# Substitutions in a minibinder against a dinitrogenase iron-molybdenum cofactor biosynthesis protein

This site on a bacterial dinitrogenase iron-molybdenum cofactor biosynthesis protein posed a mixed chemical problem: an aromatic-rich strand lay beside a charged helix and a polar loop. A binder had to cover nonpolar surface while leaving polar groups paired or exposed to water. Nothing was assayed; all structures and effects on binding were model predictions.

Target sequence: MIAIPLSKEDSTVISDLYGNAPYFALLDLSSGYFNVKENIGCGNGLETAKCVEELGAKSTIFYHMGEGVFNHLNENKVKVYSAAKTYLTIEDIYRNILNKSCKVVTKENCESLLDSGTTSCSCECDKN

Starting 64-residue binder: VSPWRILYHEGGPAIYVRELPDGRYRVILAGSRRQITFDADDEAELERVIAEFERLRARLRAAQ

Predicted starting complex, target first:
Amino acid sequence: MIAIPLSKEDSTVISDLYGNAPYFALLDLSSGYFNVKENIGCGNGLETAKCVEELGAKSTIFYHMGEGVFNHLNENKVKVYSAAKTYLTIEDIYRNILNKSCKVVTKENCESLLDSGTTSCSCECDKN
Amino acid sequence: VSPWRILYHEGGPAIYVRELPDGRYRVILAGSRRQITFDADDEAELERVIAEFERLRARLRAAQ
Repeated sequence: MIAIPLSKEDSTVISDLYGNAPYFALLDLSSGYFNVKENIGCGNGLETAKCVEELGAKSTIFYHMGEGVFNHLNENKVKVYSAAKTYLTIEDIYRNILNKSCKVVTKENCESLLDSGTTSCSCECDKN
Repeated sequence: VSPWRILYHEGGPAIYVRELPDGRYRVILAGSRRQITFDADDEAELERVIAEFERLRARLRAAQ
């Protein structure tokens, strides 16, 4: 199961935000089915990582991610893919992972793939 | 509520479908920049819509 950040419940395109993404698509790679769940950690990168883990995801994908968030996911054995591009649809991500076309982030390559300070933005999930 | 299914194969906009609680289907036709959402009353209407999208895809591919 892969967690894909979404900006809206009915979005079909990966959010460029991770810790501030209000939703995740939980895509089952064996069936191609997915459900959309709220990010209860929205507004905080580490709380988002914990949310992804609690939702049962064994992998996730990002466009922007901080090193602290990656370290938490990696330590908890969640495989992390880099999207490398914006505007990828859920279907694009599904195909790319099945074709092994997505880049896996490791401790060896993470400096070139991660962002150093994007988790401080205000949360889009809070509506008050 | 039922999970979303991805009904698309290759070469065009994706089709995402879920069953609504009342037995209707919600359909999203999505590319990377735009999406269109509509509801189908039953499985027969859903199949007809999918067939029209497949026919359109075939014409677009032939125009390349």

Each design introduced substitutions into the incumbent, the best binder so far, and was compared with it.

## Design 1: V1->Q

V1->Q replaced the binder's first residue, which grazed target N35. Predicted affinity increased, and Q1 was carried forward. Glutamine made the same marginal contact, leaving the gain unexplained.

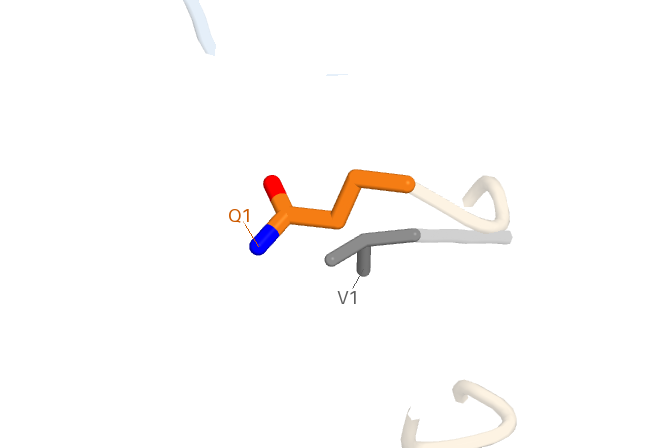
V1->Q is shown with the old side chain gray and the new one orange; target residues, blue in other close-ups, are too distant to appear. These views use one predicted model apiece and draw its polar contacts as dashes; the text follows the consensus of the predictions, so the two can differ.

## Design 2: W4->F, R5->Y, E10->R

Binder W4 had packed against target F34 and formed a backbone hydrogen bond with it, R5 had rested on target Y33, and the E10 backbone had bonded to target E91. With W4->F, R5->Y and E10->R, the design was predicted to bind far worse and was dropped. No reliable pose emerged to suggest which substitution was responsible.

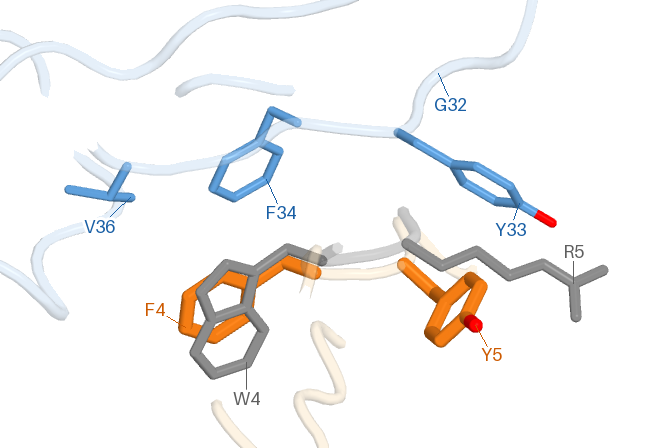
W4->F and R5->Y appear with target G32, Y33, F34 and V36.

## Design 3: R5->V, I6->F, Y16->K

R5->V, I6->F and Y16->K altered the binder's sheet. R5 had touched target Y33, and I6 target F34, E91 and Y94. Y16 had packed against target T12, F34 and I90 and hydrogen-bonded to the E91 backbone. The modelled interface deteriorated severely, and the incumbent stayed. The pose was uncertain, but lysine plausibly suited the partly nonpolar surroundings of Y16 poorly.

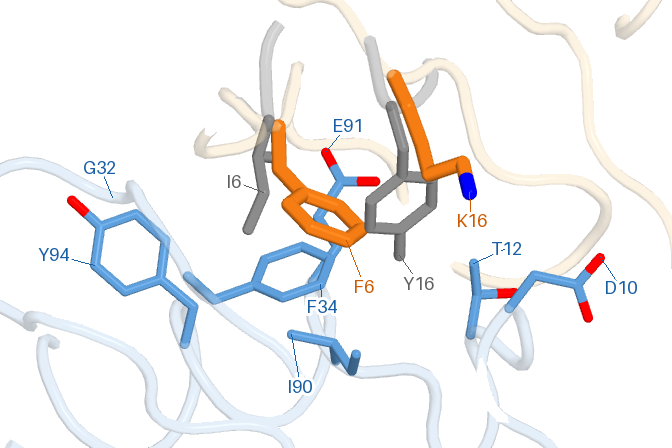
I6->F and Y16->K appear with target residues including T12, F34, E91 and Y94.

## Design 4: R5->L, H9->Y

R5->L changed the residue on target Y33, and H9->Y replaced one that lay against target Y94 and bonded through its backbone to target R95. Predicted affinity fell sharply, and neither was kept. L5 still met target Y33, but Y9 had no stable contact, suggesting that the loop had lost an anchor.

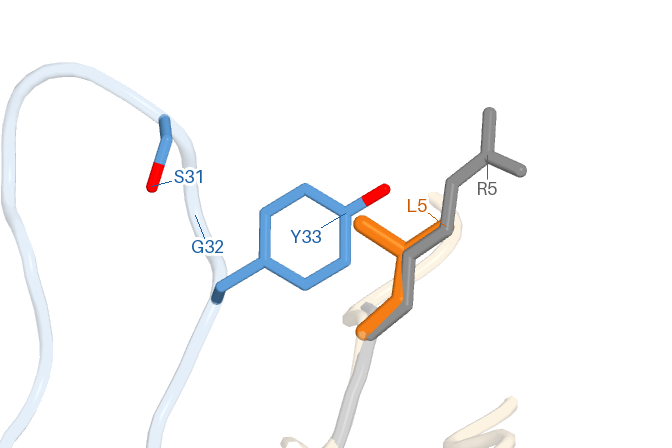
R5->L is shown beside target S31, G32 and Y33.

## Design 5: Y8->N, A14->R

Y8->N and A14->R both lay near target E91, which Y8 had brushed and A14 had packed against. The pair was expected to hurt greatly and was discarded. The binder could not be placed reliably; arginine may have been too bulky for alanine's space, despite complementing the glutamate's charge.

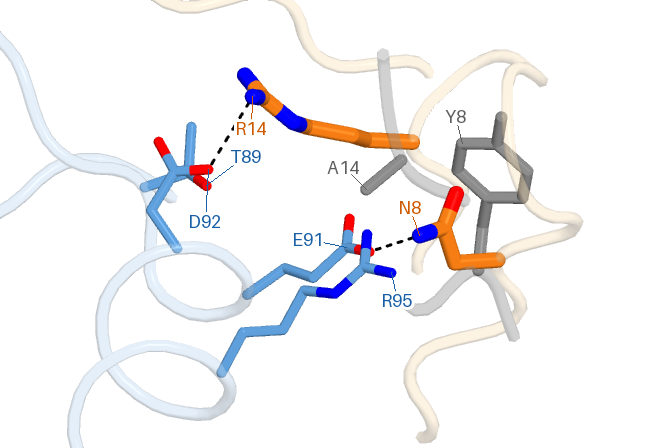
A14->R and Y8->N appear with target T89, E91, D92 and R95.

## Design 6: P3->S, Y16->S

P3->S replaced a proline resting on target Y33, while Y16->S shortened the side chain spanning target T12, F34, I90 and E91. Predicted binding was far worse, so the incumbent remained. No dependable pose was found, although serine was probably too short to reproduce tyrosine's packing and hydrogen bond.

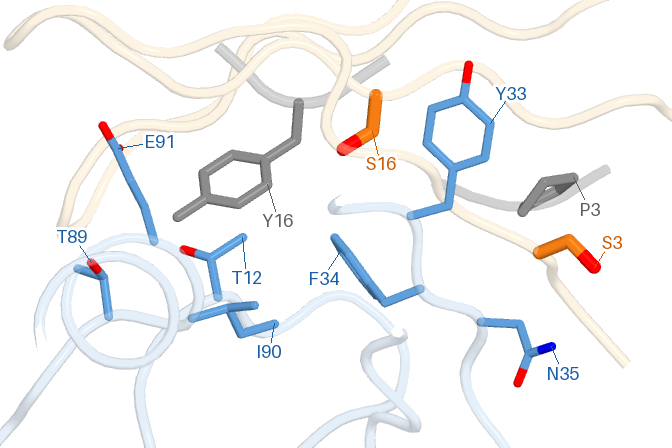
Y16->S and P3->S appear with target residues including T12, Y33, F34 and E91.

## Design 7: W4->Y, R33->E

W4->Y exchanged the ring on target F34, and R33->E reversed a charge at the fringe of target Y87. Predicted affinity decreased steeply, and both were dropped. As in design 2, a smaller ring at position 4 accompanied an unresolved pose, hinting that tryptophan's broad surface mattered.

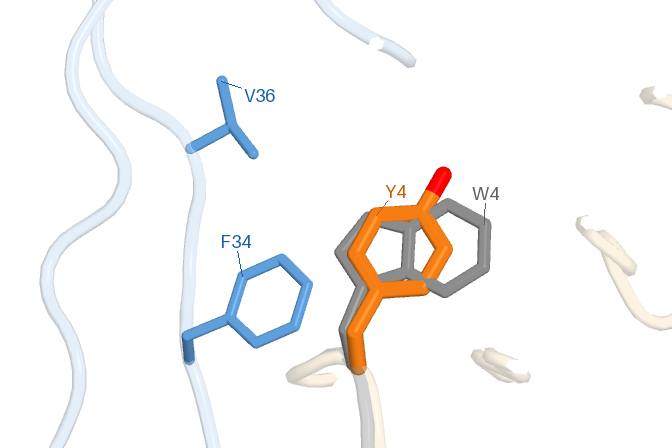
W4->Y is shown beside target F34 and V36.

## Design 8: H9->F, E10->D, G31->D

Binder H9 had contacted target Y94 and R95, the E10 backbone had bonded to target E91, and G31 had skimmed target V13 and T89. With H9->F, E10->D and G31->D, the modelled interface improved greatly, and this design became the incumbent. F9 packed against target Y94 without the bond to R95, while binder D10 and D31 retained their predecessors' contacts. A more hydrophobic partner for Y94 may have helped, but no substitution was isolated.

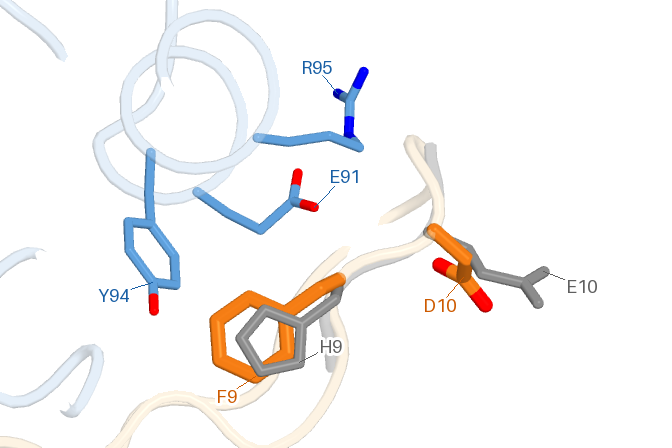
H9->F and E10->D appear with target E91, Y94 and R95.

## Design 9: Y8->N, G11->E

Y8->N and G11->E replaced loop residues that lightly touched target E91 and, for G11, target R95. The design was predicted to bind far worse and was set aside. N8 hydrogen-bonded to target E91, and binder I6 and Y16 gained packing, but E11 found no steady partner. Binder F9 left target Y94, and binder D10 lost its bond to target E91. The loop's shape may have depended on glycine.

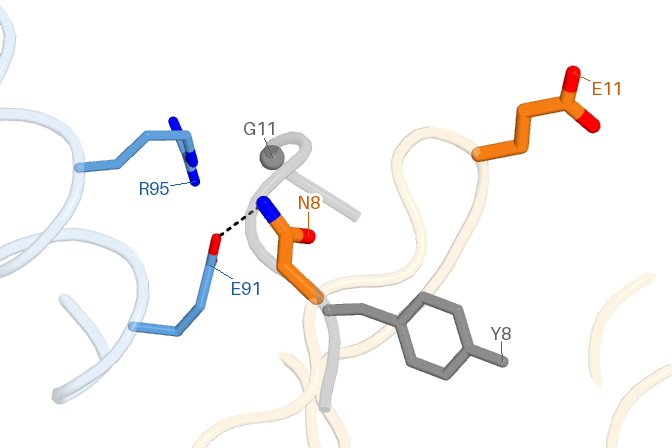
Y8->N and G11->E are shown beside target E91 and R95.

## Design 10: F9->V, S32->Q

F9->V and S32->Q changed residues lying against target Y94 and Y87, respectively. Predicted affinity increased, and both entered the incumbent. V9 packed against target E91, Y94 and R95, while Q32 met target T89 and hydrogen-bonded to D92. Compact valine may have fitted the helix more closely, although binder D10 now sat near the like charge of target E91.

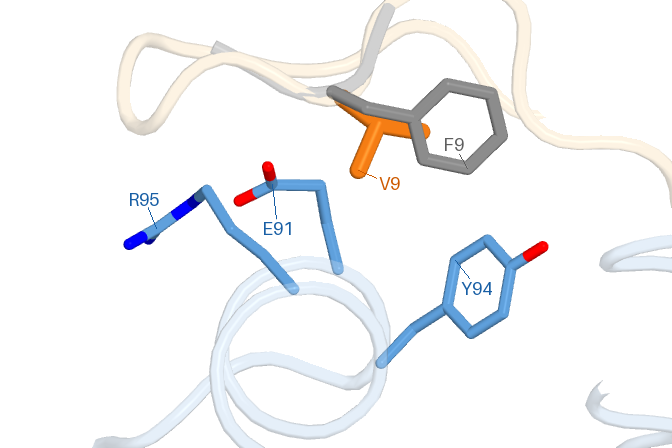
F9->V appears with target E91, Y94 and R95.

## Design 11: S2->R, Q35->R

Binder S2 had grazed target N35, and Q35 had hydrogen-bonded to target T12 and the target D10 backbone. S2->R with Q35->R left predicted affinity essentially unchanged, and the incumbent stayed. R2 remained peripheral. Target D10 gained salt bridges to binder R35 and R26 and packing from W4, but the bond to target T12 disappeared, perhaps offsetting these gains.

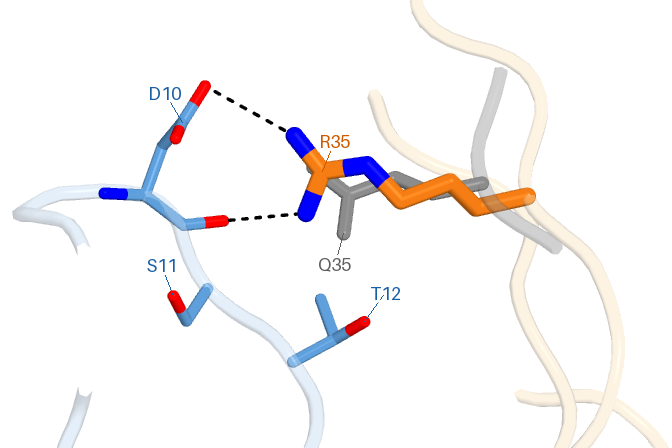
Q35->R is shown beside target D10, S11 and T12.

## Design 12: V9->G

V9->G removed the side chain nestled against target E91, Y94 and R95. It was expected to hurt, so valine stayed. G9 only brushed the helix, and binder D10 and G11 lost their backbone bonds to target E91, although binder I6 gained contacts with target G32 and Y94. Valine probably both supplied packing and steadied the loop.

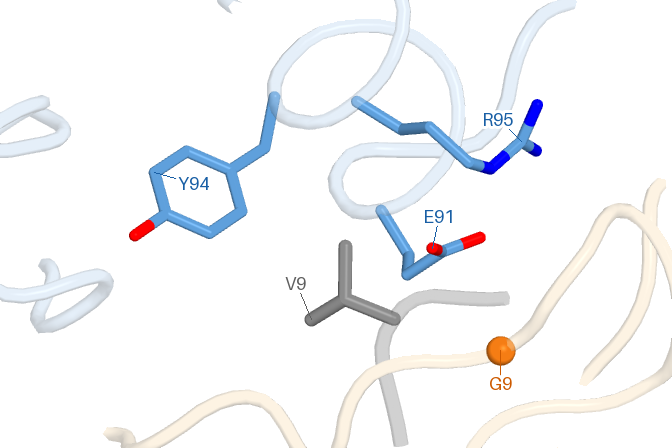
V9->G appears with target E91, Y94 and R95.

## Design 13: Q32->S

Q32->S restored serine where glutamine had contacted target T89 and D92. Predicted binding was about the same, and Q32 was retained. Serine merely skimmed target V13, Y87 and T89, implying that the hydrogen bond to D92 added little and that F9->V drove the gain in design 10.

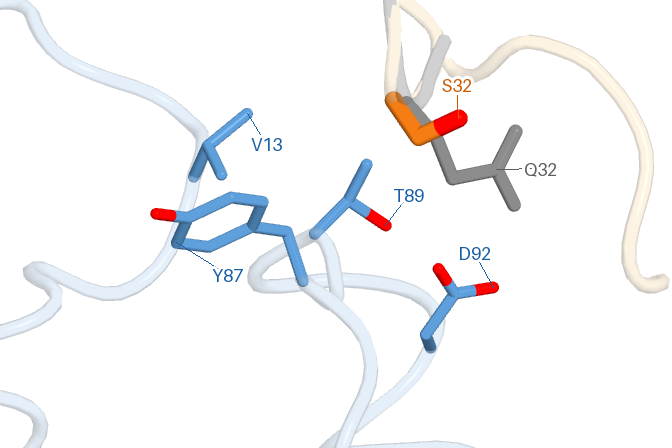
Q32->S is shown beside target V13, Y87, T89 and D92.

## Design 14: W4->I, Y16->E, Q32->L

W4->I and Y16->E replaced both rings on target F34, while Q32->L replaced the partner of target T89 and D92. Predicted affinity dropped greatly, and none was adopted. No trustworthy pose resulted; lost aromatic packing and an added acid near target E91 were plausible causes.

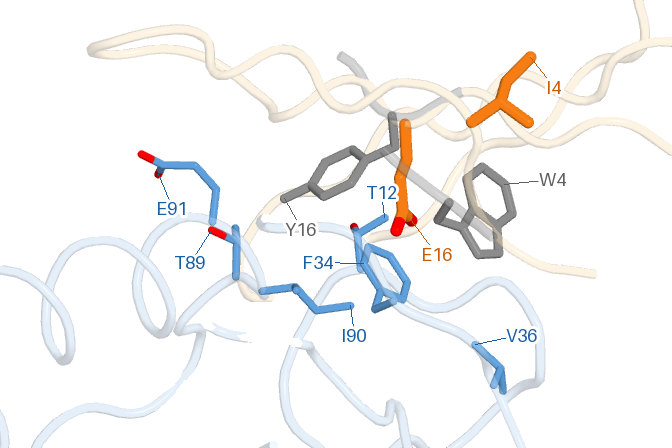
Y16->E and W4->I are overlaid on the incumbent's pose, with target residues including T12, F34 and E91.

## Design 15: Q1->M, R5->Q, Q35->R

Binder Q1 had grazed target N35 and V36, R5 had rested on target Y33, and Q35 had bonded to target D10 and T12. Together, Q1->M, R5->Q and Q35->R were expected to make little difference, leaving the incumbent in place. M1 stayed marginal, and the salt bridges of design 11 recurred. Q5 still covered target Y33, suggesting that position 5 did not require a charge.

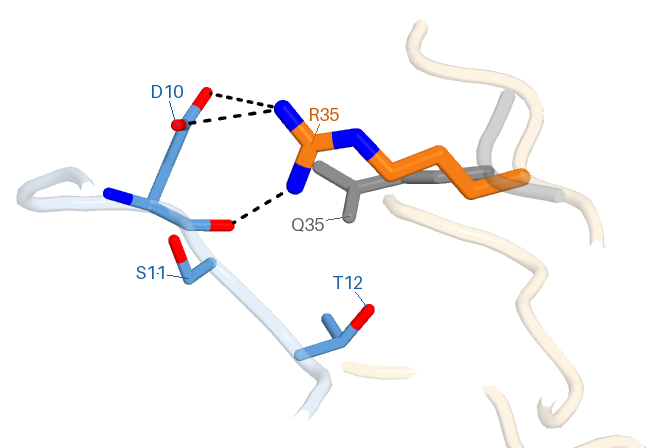
Q35->R appears with target D10, S11 and T12.

## Design 16: P3->Y, I28->L, Q35->R

P3->Y and I28->L changed residues packed against target Y33 and T12, respectively, and Q35->R replaced the partner of target D10 and T12. The modelled interface deteriorated, and the incumbent held. Y3 reached target Y33 and N35, and R35 paired with target D10, but binder L28 and A30 no longer packed against target T12. Since Q35->R had been tolerated in other combinations, this lost packing was a likely cause.

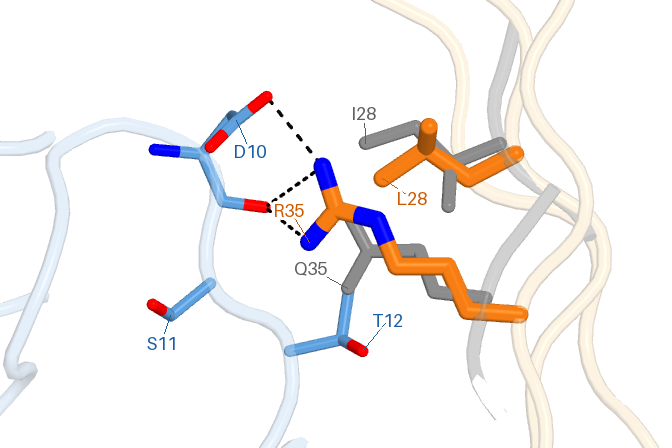
Q35->R and I28->L are shown beside target D10, S11 and T12.

## The final binder and the target's preferences

Design 10 ranked best and was predicted to bind far better than the start. It carried V1->Q, H9->V (by way of phenylalanine), E10->D, G31->D and S32->Q.

Final binder: QSPWRILYVDGGPAIYVRELPDGRYRVILADQRRQITFDADDEAELERVIAEFERLRARLRAAQ

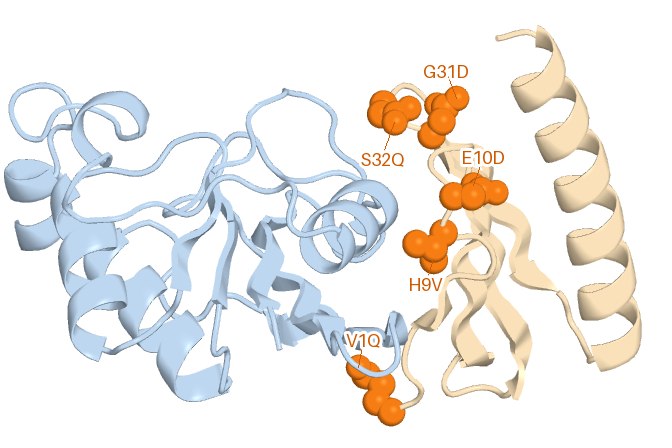
The final complex shows the target in pale blue, the binder in pale orange and side chains differing from the start as orange spheres.

The predictions favored aromatic cover for target F34: binder W4, on a strand hydrogen-bonded to the target's, and Y16, which also bonded to the target E91 backbone. Against the helix, they favored a compact hydrophobic residue at binder position 9, with the backbone at positions 10 and 11 bonding to target E91 and nonpolar I6 and small A14 alongside. Binder I28 and A30 supplied close aliphatic packing on target T12. Binder positions 5, 32 and 35 accepted alternative polar residues, and extra salt bridges brought no net predicted gain.

The predictions argued most directly against glycine at binder position 9. They also disfavored smaller residues at 4, nonaromatic residues at 16 and large charged residues at 11 or 14, although those changes were tested only in combinations.